Student: What surface of the target does this binder cover?

Tutor: A largely helical face of a DUF6664 domain-containing protein from Clostridia, with hydrophobic side chains and glycines bordered by charged residues. The binder is an 82-residue minibinder. All the structures and outcomes we discuss are computed predictions, not measurements.

Student: The target sequence is: MEENCSIKLFESDLESMLSQVLAKARSRDEKLKAAKEKAVELKHQNETINDVLDLEKPASLTEEECKLLIKYLLAENNVVLEEYRICYMRGLMDGMKIKKIVE

The starting binder is: MFSEKTKEILKKEFKFPDEIIEDADKIYESAKDLSNEELAELLFEAVYDYQEKKYGGVDMKDVLATTGILQVFVSAEKKLQQ

Modelled complex:
Amino acid sequence: MEENCSIKLFESDLESMLSQVLAKARSRDEKLKAAKEKAVELKHQNETINDVLDLEKPASLTEEECKLLIKYLLAENNVVLEEYRICYMRGLMDGMKIKKIVE
Amino acid sequence: MFSEKTKEILKKEFKFPDEIIEDADKIYESAKDLSNEELAELLFEAVYDYQEKKYGGVDMKDVLATTGILQVFVSAEKKLQQ
Repeated sequence: MEENCSIKLFESDLESMLSQVLAKARSRDEKLKAAKEKAVELKHQNETINDVLDLEKPASLTEEECKLLIKYLLAENNVVLEEYRICYMRGLMDGMKIKKIVE
Repeated sequence: MFSEKTKEILKKEFKFPDEIIEDADKIYESAKDLSNEELAELLFEAVYDYQEKKYGGVDMKDVLATTGILQVFVSAEKKLQQ
């Protein structure tokens, strides 16, 4: 059975599983959804910032654009933290599930 | 010390390397009085260090999921010794 969560020894399987968990969580986990909505809201407030973050082109940023970028990066960090929470909780759930099945 | 059943589950069902199972066992042995949060921190550090050493970098999502799995087994062994 190849459904195990493991340290990079089964990189393709684990990365695929966690990516699918997070893809579903973006619409199902209220904290992650809210964090992503906040980051998107900030990104879309300024076309220059939006273009830079989408890797469309480099740009010189005004001080106000730099302040917005900082707010966006802080919001994006919250998205990452919620994703980490979900991965850790999935590990707890998988551990408990397998322990219950084999005990 | 982890039971042989615990070691077997970690190795066969989760396919964890022996080094990680040993580190988790050492944390269990040395950390009887630690809170669940403190145990999670030690397990996280062990998994992080293993990936950094083995692969020259980490996948943080994998580290956190693995930490969660290991914490279930460390916590279960701890309660059995109480």

That is our first reference, the running best on which each variant is built and against which it is judged. What do the binder substitutions Tyr28Phe/Leu64Phe/Ala76Ser do?

Tutor: They give a predicted gain, and this variant becomes the reference. In binder helix 4, Phe64 lies against target Tyr84 and Tyr88 as leucine did, and a ring may suit those aromatic neighbours better. Ser76 adds a hydrogen bond to target Lys99, while position 28 makes no lasting contact. Binder Lys61 loses its salt bridge to target Glu83, and Gln71 its hydrogen bond to target Tyr88. No single substitution can take the credit.

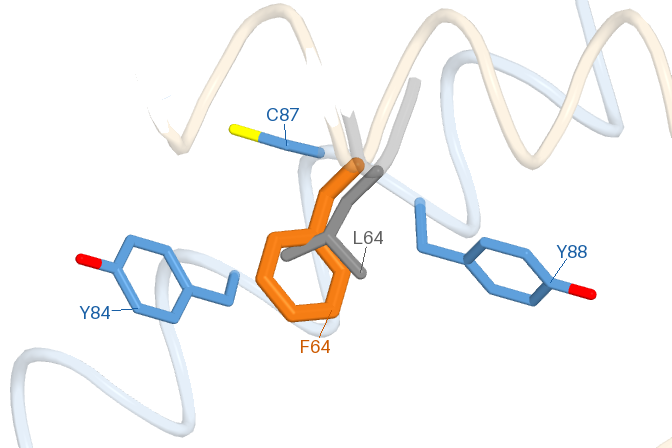
Leu64Phe beside target Tyr84 and Tyr88, with the old side chain gray, the new one orange and target residues blue. Dashes in these pictures mark polar contacts in a single prediction; the text goes by what most predictions agree on, which may be fewer bonds.

Student: What about Phe2Leu/Ile9Val/Lys53Arg?

Tutor: Predicted affinity is essentially unchanged, so the reference stays. In helix 1, the smaller valine still reaches target Val102. Positions 2 and 53 have no stable target partner before or after.

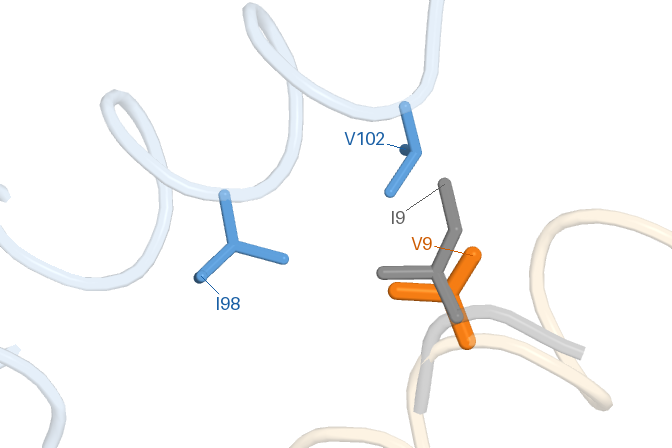
Ile9Val near target Ile98 and Val102.

Student: And Ala31Ile/Asp62Ala/Phe64Leu?

Tutor: This variant is expected to be a weaker binder. Ala62 meets target Leu14, where aspartate only grazed the surface, and position 31 stays off the interface. Leu64 keeps both target tyrosines, but binder Ala65 loses target Cys87. Removing the ring is a plausible cause, though it is not isolated.

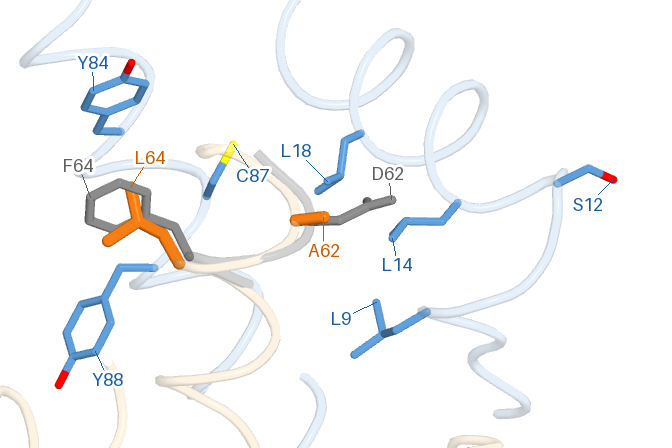
Phe64Leu and Asp62Ala with target Leu14, Leu18, Tyr84 and Tyr88.

Student: How does Lys5Met/Ile69His/Phe73Thr fare?

Tutor: It brings a large predicted loss, with no reliable placement of the binder. In the reference, Lys5 hydrogen-bonds to the backbone of target Val102, Ile69 covers target Gly91, and Phe73 touches target Lys99. Glycine leaves a flat patch that may suit isoleucine better than polar histidine, but there are no trustworthy new contacts to check.

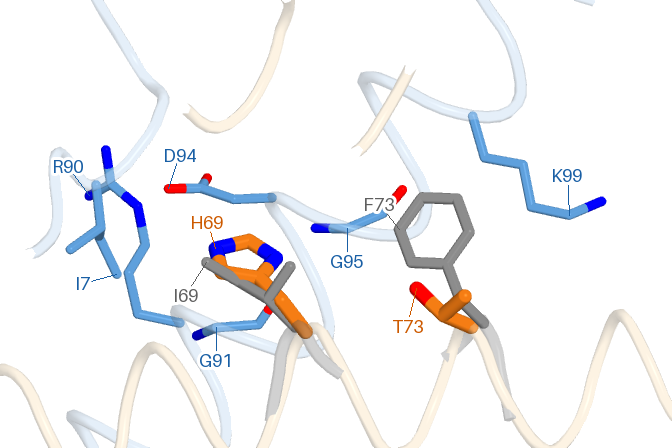
Ile69His and Phe73Thr laid onto the reference pose, near target Gly91, Gly95 and Lys99.

Student: What happens with Glu37Ala/Ala65Ile/Gln71His?

Tutor: Predicted affinity decreases. Ala65, in helix 4, nestles against target Ile7, Leu18 and Cys87. Isoleucine keeps only Cys87 of these and reaches Arg90, suggesting that it is too bulky to sit the same way. His71 trades contact with target Leu92 for a hydrogen bond to Tyr88, and binder Ser76 loses its hydrogen bond. Position 37 is off the interface.

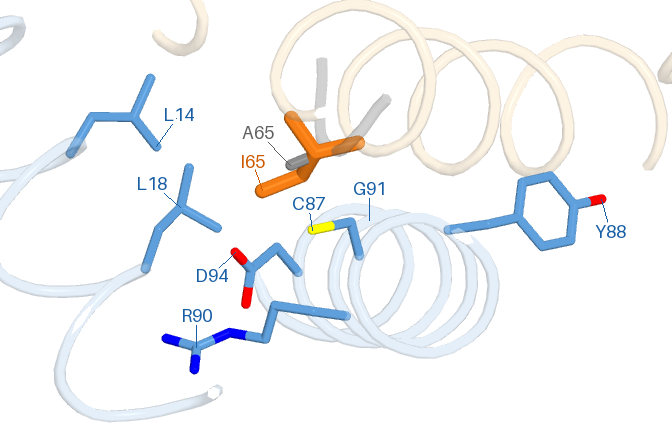
Ala65Ile among target Leu18, Cys87 and Arg90.

Student: And Glu13Tyr/Asp59Asn/Asp62Val?

Tutor: Predicted affinity increases, and all three are carried into the new reference. Asn59, in the loop before helix 4, hydrogen-bonds to target Glu15, where aspartate had no lasting partner. Val62 also rests against Glu15, and Tyr13 keeps the contact with target Ile98. Binder Tyr55 gains a hydrogen bond to target Glu11, and Phe16 meets target Phe10. Removing three negative charges plausibly eases the approach to an acidic target.

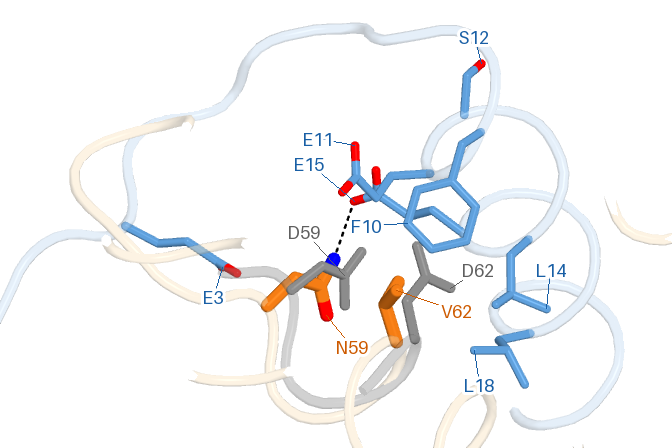
Asp62Val and Asp59Asn near target Glu11, Leu14 and Glu15.

Student: What does Ala65Ser/Ile69Val/Gln71Phe do?

Tutor: Predicted affinity falls sharply, and no dependable complex emerges. In this reference, Ala65 sits among target Leu14, Leu18 and Cys87, where a serine hydroxyl could be costly to bury. Valine would offer less cover for target Gly91, while Gln71 only brushes target Tyr88. This variant cannot separate the three effects.

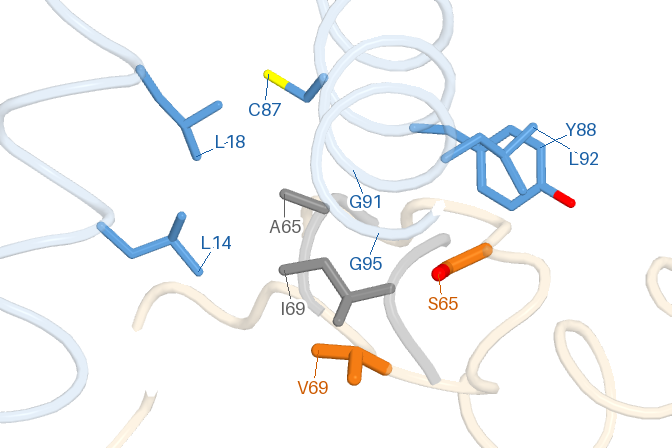
Ala65Ser and Ile69Val laid onto the reference pose, near target Leu14, Leu18, Cys87 and Gly91.

Student: How about Lys15Gly/Phe16Tyr/Gln71Phe?

Tutor: That is a predicted loss. Glycine removes the salt bridge from binder loop residue Lys15 to target Asp13, and Lys61 loses the bridge to target Glu83 that this reference had recovered. Tyr16 keeps target Phe10, and Phe71 reaches target Leu92. The lost charge pairs may outweigh that added hydrophobic contact.

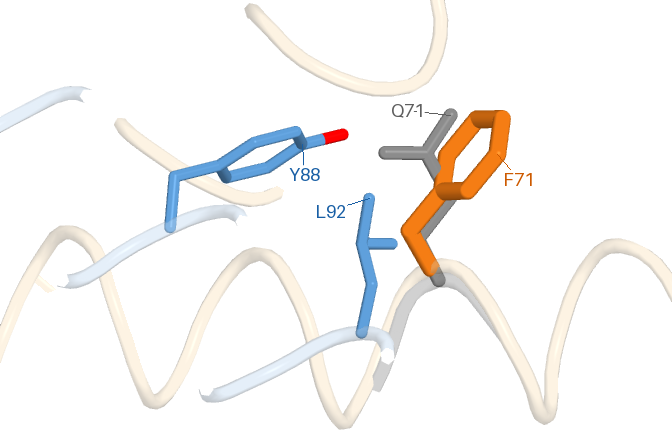
Gln71Phe beside target Tyr88 and Leu92.

Student: And Ile9Val/Ala65Ser/Gln71Phe?

Tutor: It is expected to be a much weaker binder, with no convincing docked arrangement. Val9 kept its contact with target Val102 earlier, and Phe71 has just appeared in a defined complex. Suspicion therefore falls on Ser65, a polar group facing the target's leucines, although both serine variants also carry Phe71.

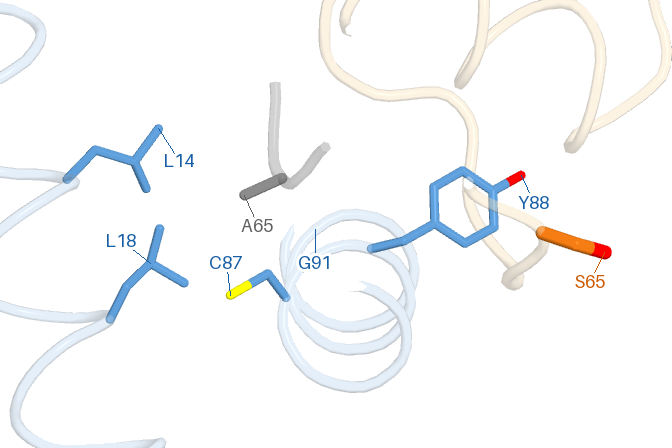
Ala65Ser laid onto the reference pose, among target Leu14, Leu18 and Cys87.

Student: What comes of Gln51Glu/Gln71Val/Phe73Asn?

Tutor: Predicted affinity goes down. In helix 3, Gln51 hydrogen-bonds to target Glu11, and glutamate replaces that bond with a likely repulsion. Val71 only skims the target. Asn73 bonds to the backbone of target Gly95, which phenylalanine hardly touched, but helix 1 contacts shift, with Ile9 leaving target Val102 and Tyr13 leaving target Ile98.

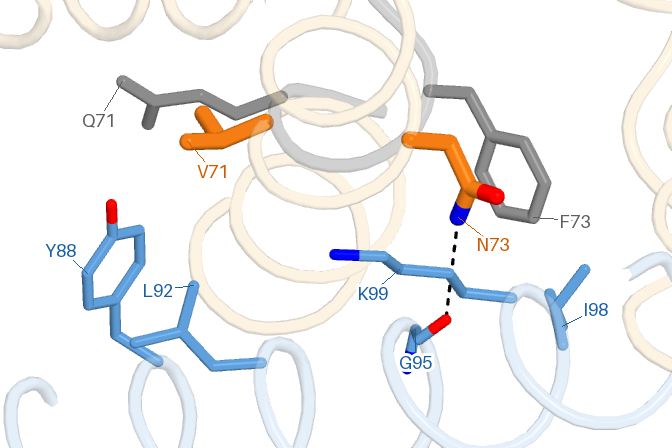
Phe73Asn and Gln71Val with target Tyr88, Leu92 and Gly95.

Student: What about Phe64Leu/Ala65Gly/Ile69Arg?

Tutor: The predicted loss is large, and the binder's position becomes uncertain. Three helix 4 contacts change together: the ring against the target's tyrosines goes, the methyl facing its leucines goes, and a long charged chain replaces isoleucine over target Gly91. Glycine may also loosen the helix. Any of these could contribute.

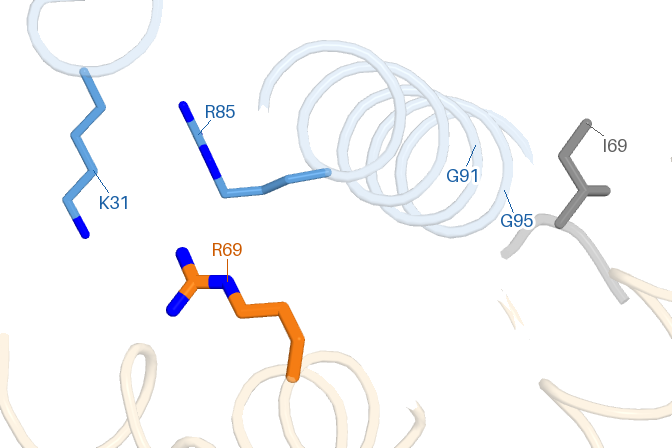
Ile69Arg laid onto the reference pose, with target Gly91 and Gly95.

Student: And Phe16Asn/Val58Ala/Phe64Ile?

Tutor: Predicted affinity decreases steeply. Asn16 gives up phenylalanine's contact with target Phe10. Binder Pro17 loses Phe10 too, and Phe14 loses target Asp94 and Ile98. Ile64 still touches both tyrosines and adds target Cys87, while position 58 has no regular partner. The contacts point toward a loosened hydrophobic patch around the loop, though the missing ring at 64 may matter as well.

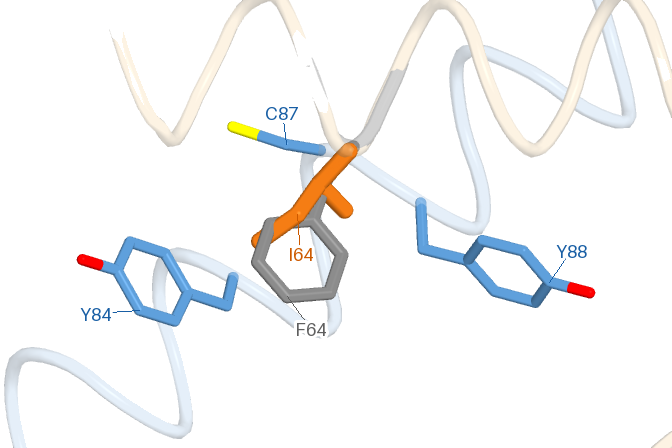
Phe64Ile against target Tyr84, Cys87 and Tyr88.

Student: How does Lys5Arg/Asn59Asp/Val72Arg turn out?

Tutor: We expect a weaker binder. Asp59 puts a negative charge beside target Glu15 in place of a hydrogen bond. Val72, in helix 4, lies across target Leu92, Gly95 and Met96; arginine keeps the latter two and bonds to the Leu92 backbone, but brings charge to a nonpolar patch. Arg5 bonds to the backbone of target Val102, which lysine rested against. These new bonds apparently fail to compensate.

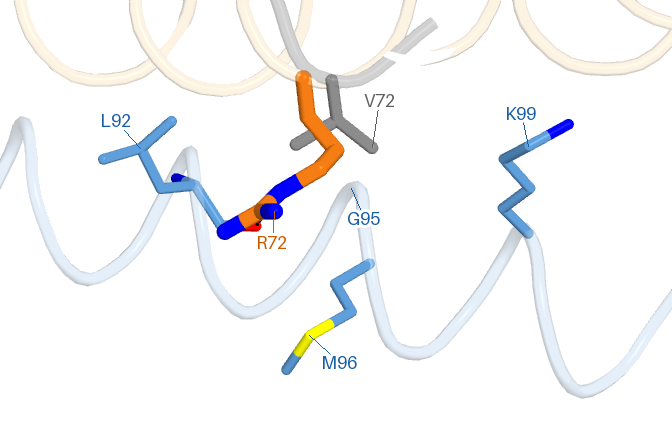
Val72Arg with target Leu92, Gly95 and Met96.

Student: What does Lys61Met/Phe64Met/Gly68Lys give?

Tutor: A large predicted loss, without a credible bound structure. Binder Gly68 lies close to target Tyr88, Gly91 and Leu92, so lysine may find no room between the helices. Met61 also cannot form the salt bridge to target Glu83, and Met64 lacks the ring, so crowding is only one candidate.

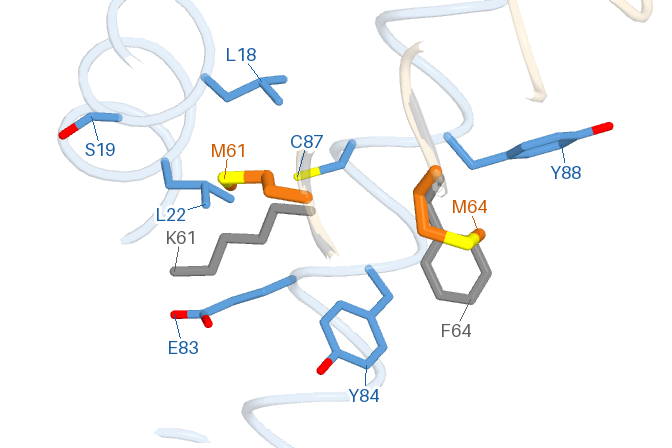
Lys61Met and Phe64Met laid onto the reference pose, near target Leu22, Glu83, Tyr84 and Tyr88.

Student: And Tyr50Met/Lys61Leu/Val62Lys?

Tutor: Predicted affinity drops. Leu61 keeps lysine's contacts with target Leu22, Tyr84 and Cys87, but cannot pair with Glu83. Lys62 touches target Leu14 and Glu15 without forming a salt bridge, and binder Tyr55 loses its hold on target Glu11. Position 50 stays off the interface. The lost polar interactions are a reasonable explanation.

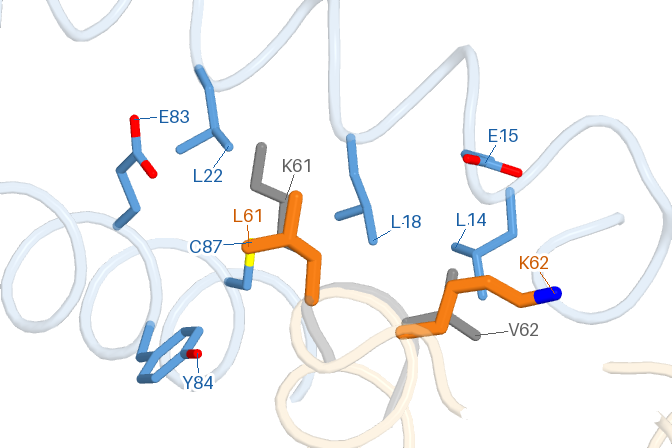
Lys61Leu and Val62Lys with target Leu14, Glu15, Leu22 and Glu83.

Student: What about Phe64Leu/Ala65Val/Ile69Ala?

Tutor: This one is modelled as a weaker binder. Leu64 retains both tyrosines, and Ala69 stays on target Gly91, adding a backbone hydrogen bond. Val65 keeps target Leu14 and Leu18 but exchanges Cys87 for Leu9, Arg90 and Gly91. Meanwhile, binder Tyr55 and Val62 lose target Glu11 and Glu15, respectively. The altered side-chain sizes may reseat helix 4 at the expense of those contacts.

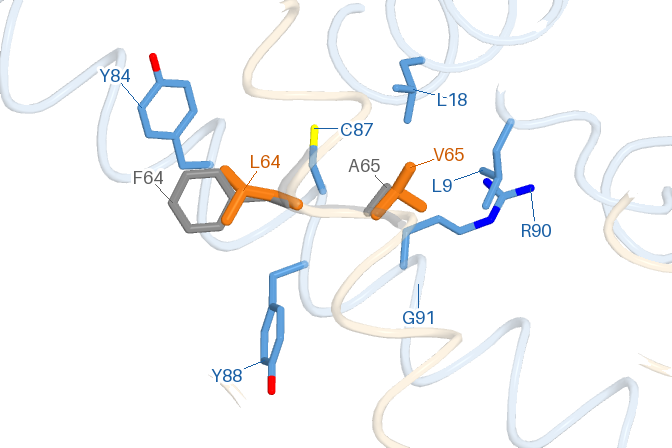
Ala65Val and Phe64Leu among target Leu18, Tyr84, Tyr88 and Gly91.

Student: And Pro17Leu/Val58Tyr/Lys61Met?

Tutor: The result is a predicted loss. Leu17 lacks proline's contact with target Phe10, and Tyr58, like valine, finds no lasting partner. Met61 touches target Leu18, Leu22 and Cys87, but gives up Tyr84 and the Glu83 salt bridge. The changes at 17 and 61 could each be responsible.

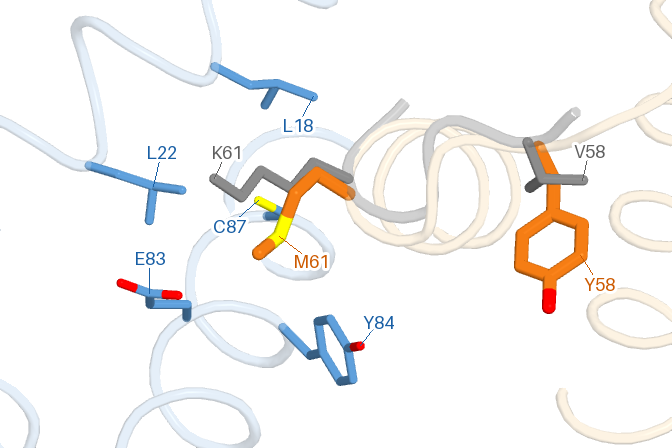
Lys61Met and Val58Tyr with target Leu18, Leu22, Glu83 and Cys87.

Student: Which design comes out best overall?

Tutor: The one combining Tyr28Phe/Leu64Phe/Ala76Ser with Glu13Tyr/Asp59Asn/Asp62Val, which is expected to be a much stronger binder than the start. Its sequence is: MFSEKTKEILKKYFKFPDEIIEDADKIFESAKDLSNEELAELLFEAVYDYQEKKYGGVNMKVVFATTGILQVFVSSEKKLQQ

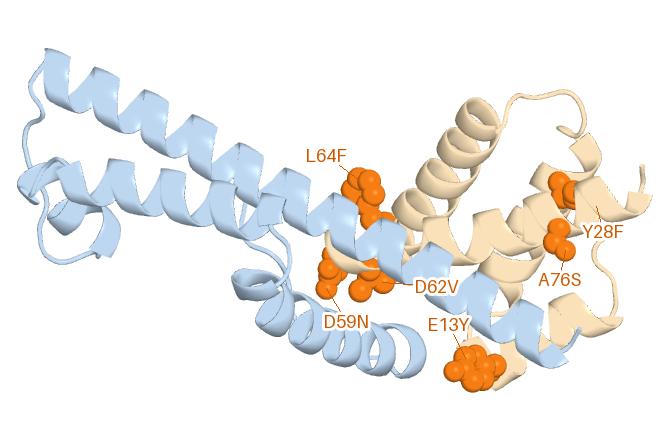
The whole final complex, with the target pale blue, the binder pale orange and side chains that differ from the start as orange spheres.

Student: So what does this target want from a binder?

Tutor: The predictions favor a closely fitted helix 4, though every preference is inferred from grouped substitutions. That means an aromatic ring at 64 against target Tyr84 and Tyr88, a small nonpolar alanine at 65, glycine at 68, and hydrophobic Ile69 and Val72 over target Gly91 and Gly95. Lys61 offers both a nonpolar stem and a charge for target Glu83, although one predicted gain comes despite losing that bridge.

Around this core, they favor Phe16 and Pro17 on target Phe10, Lys15 opposite target Asp13, and hydrophobic or aromatic helix 1 residues along target Ile98 and Val102. Neutral hydrogen-bonding side chains suit the edges: Gln51 and Tyr55 for target Glu11, Asn59 for target Glu15, and Ser76 for target Lys99.

They disfavor acidic residues facing those glutamates, polarity or extra bulk at 65, long charged chains at 68, 69 or 72, and stripping the loop of its hydrophobic contacts.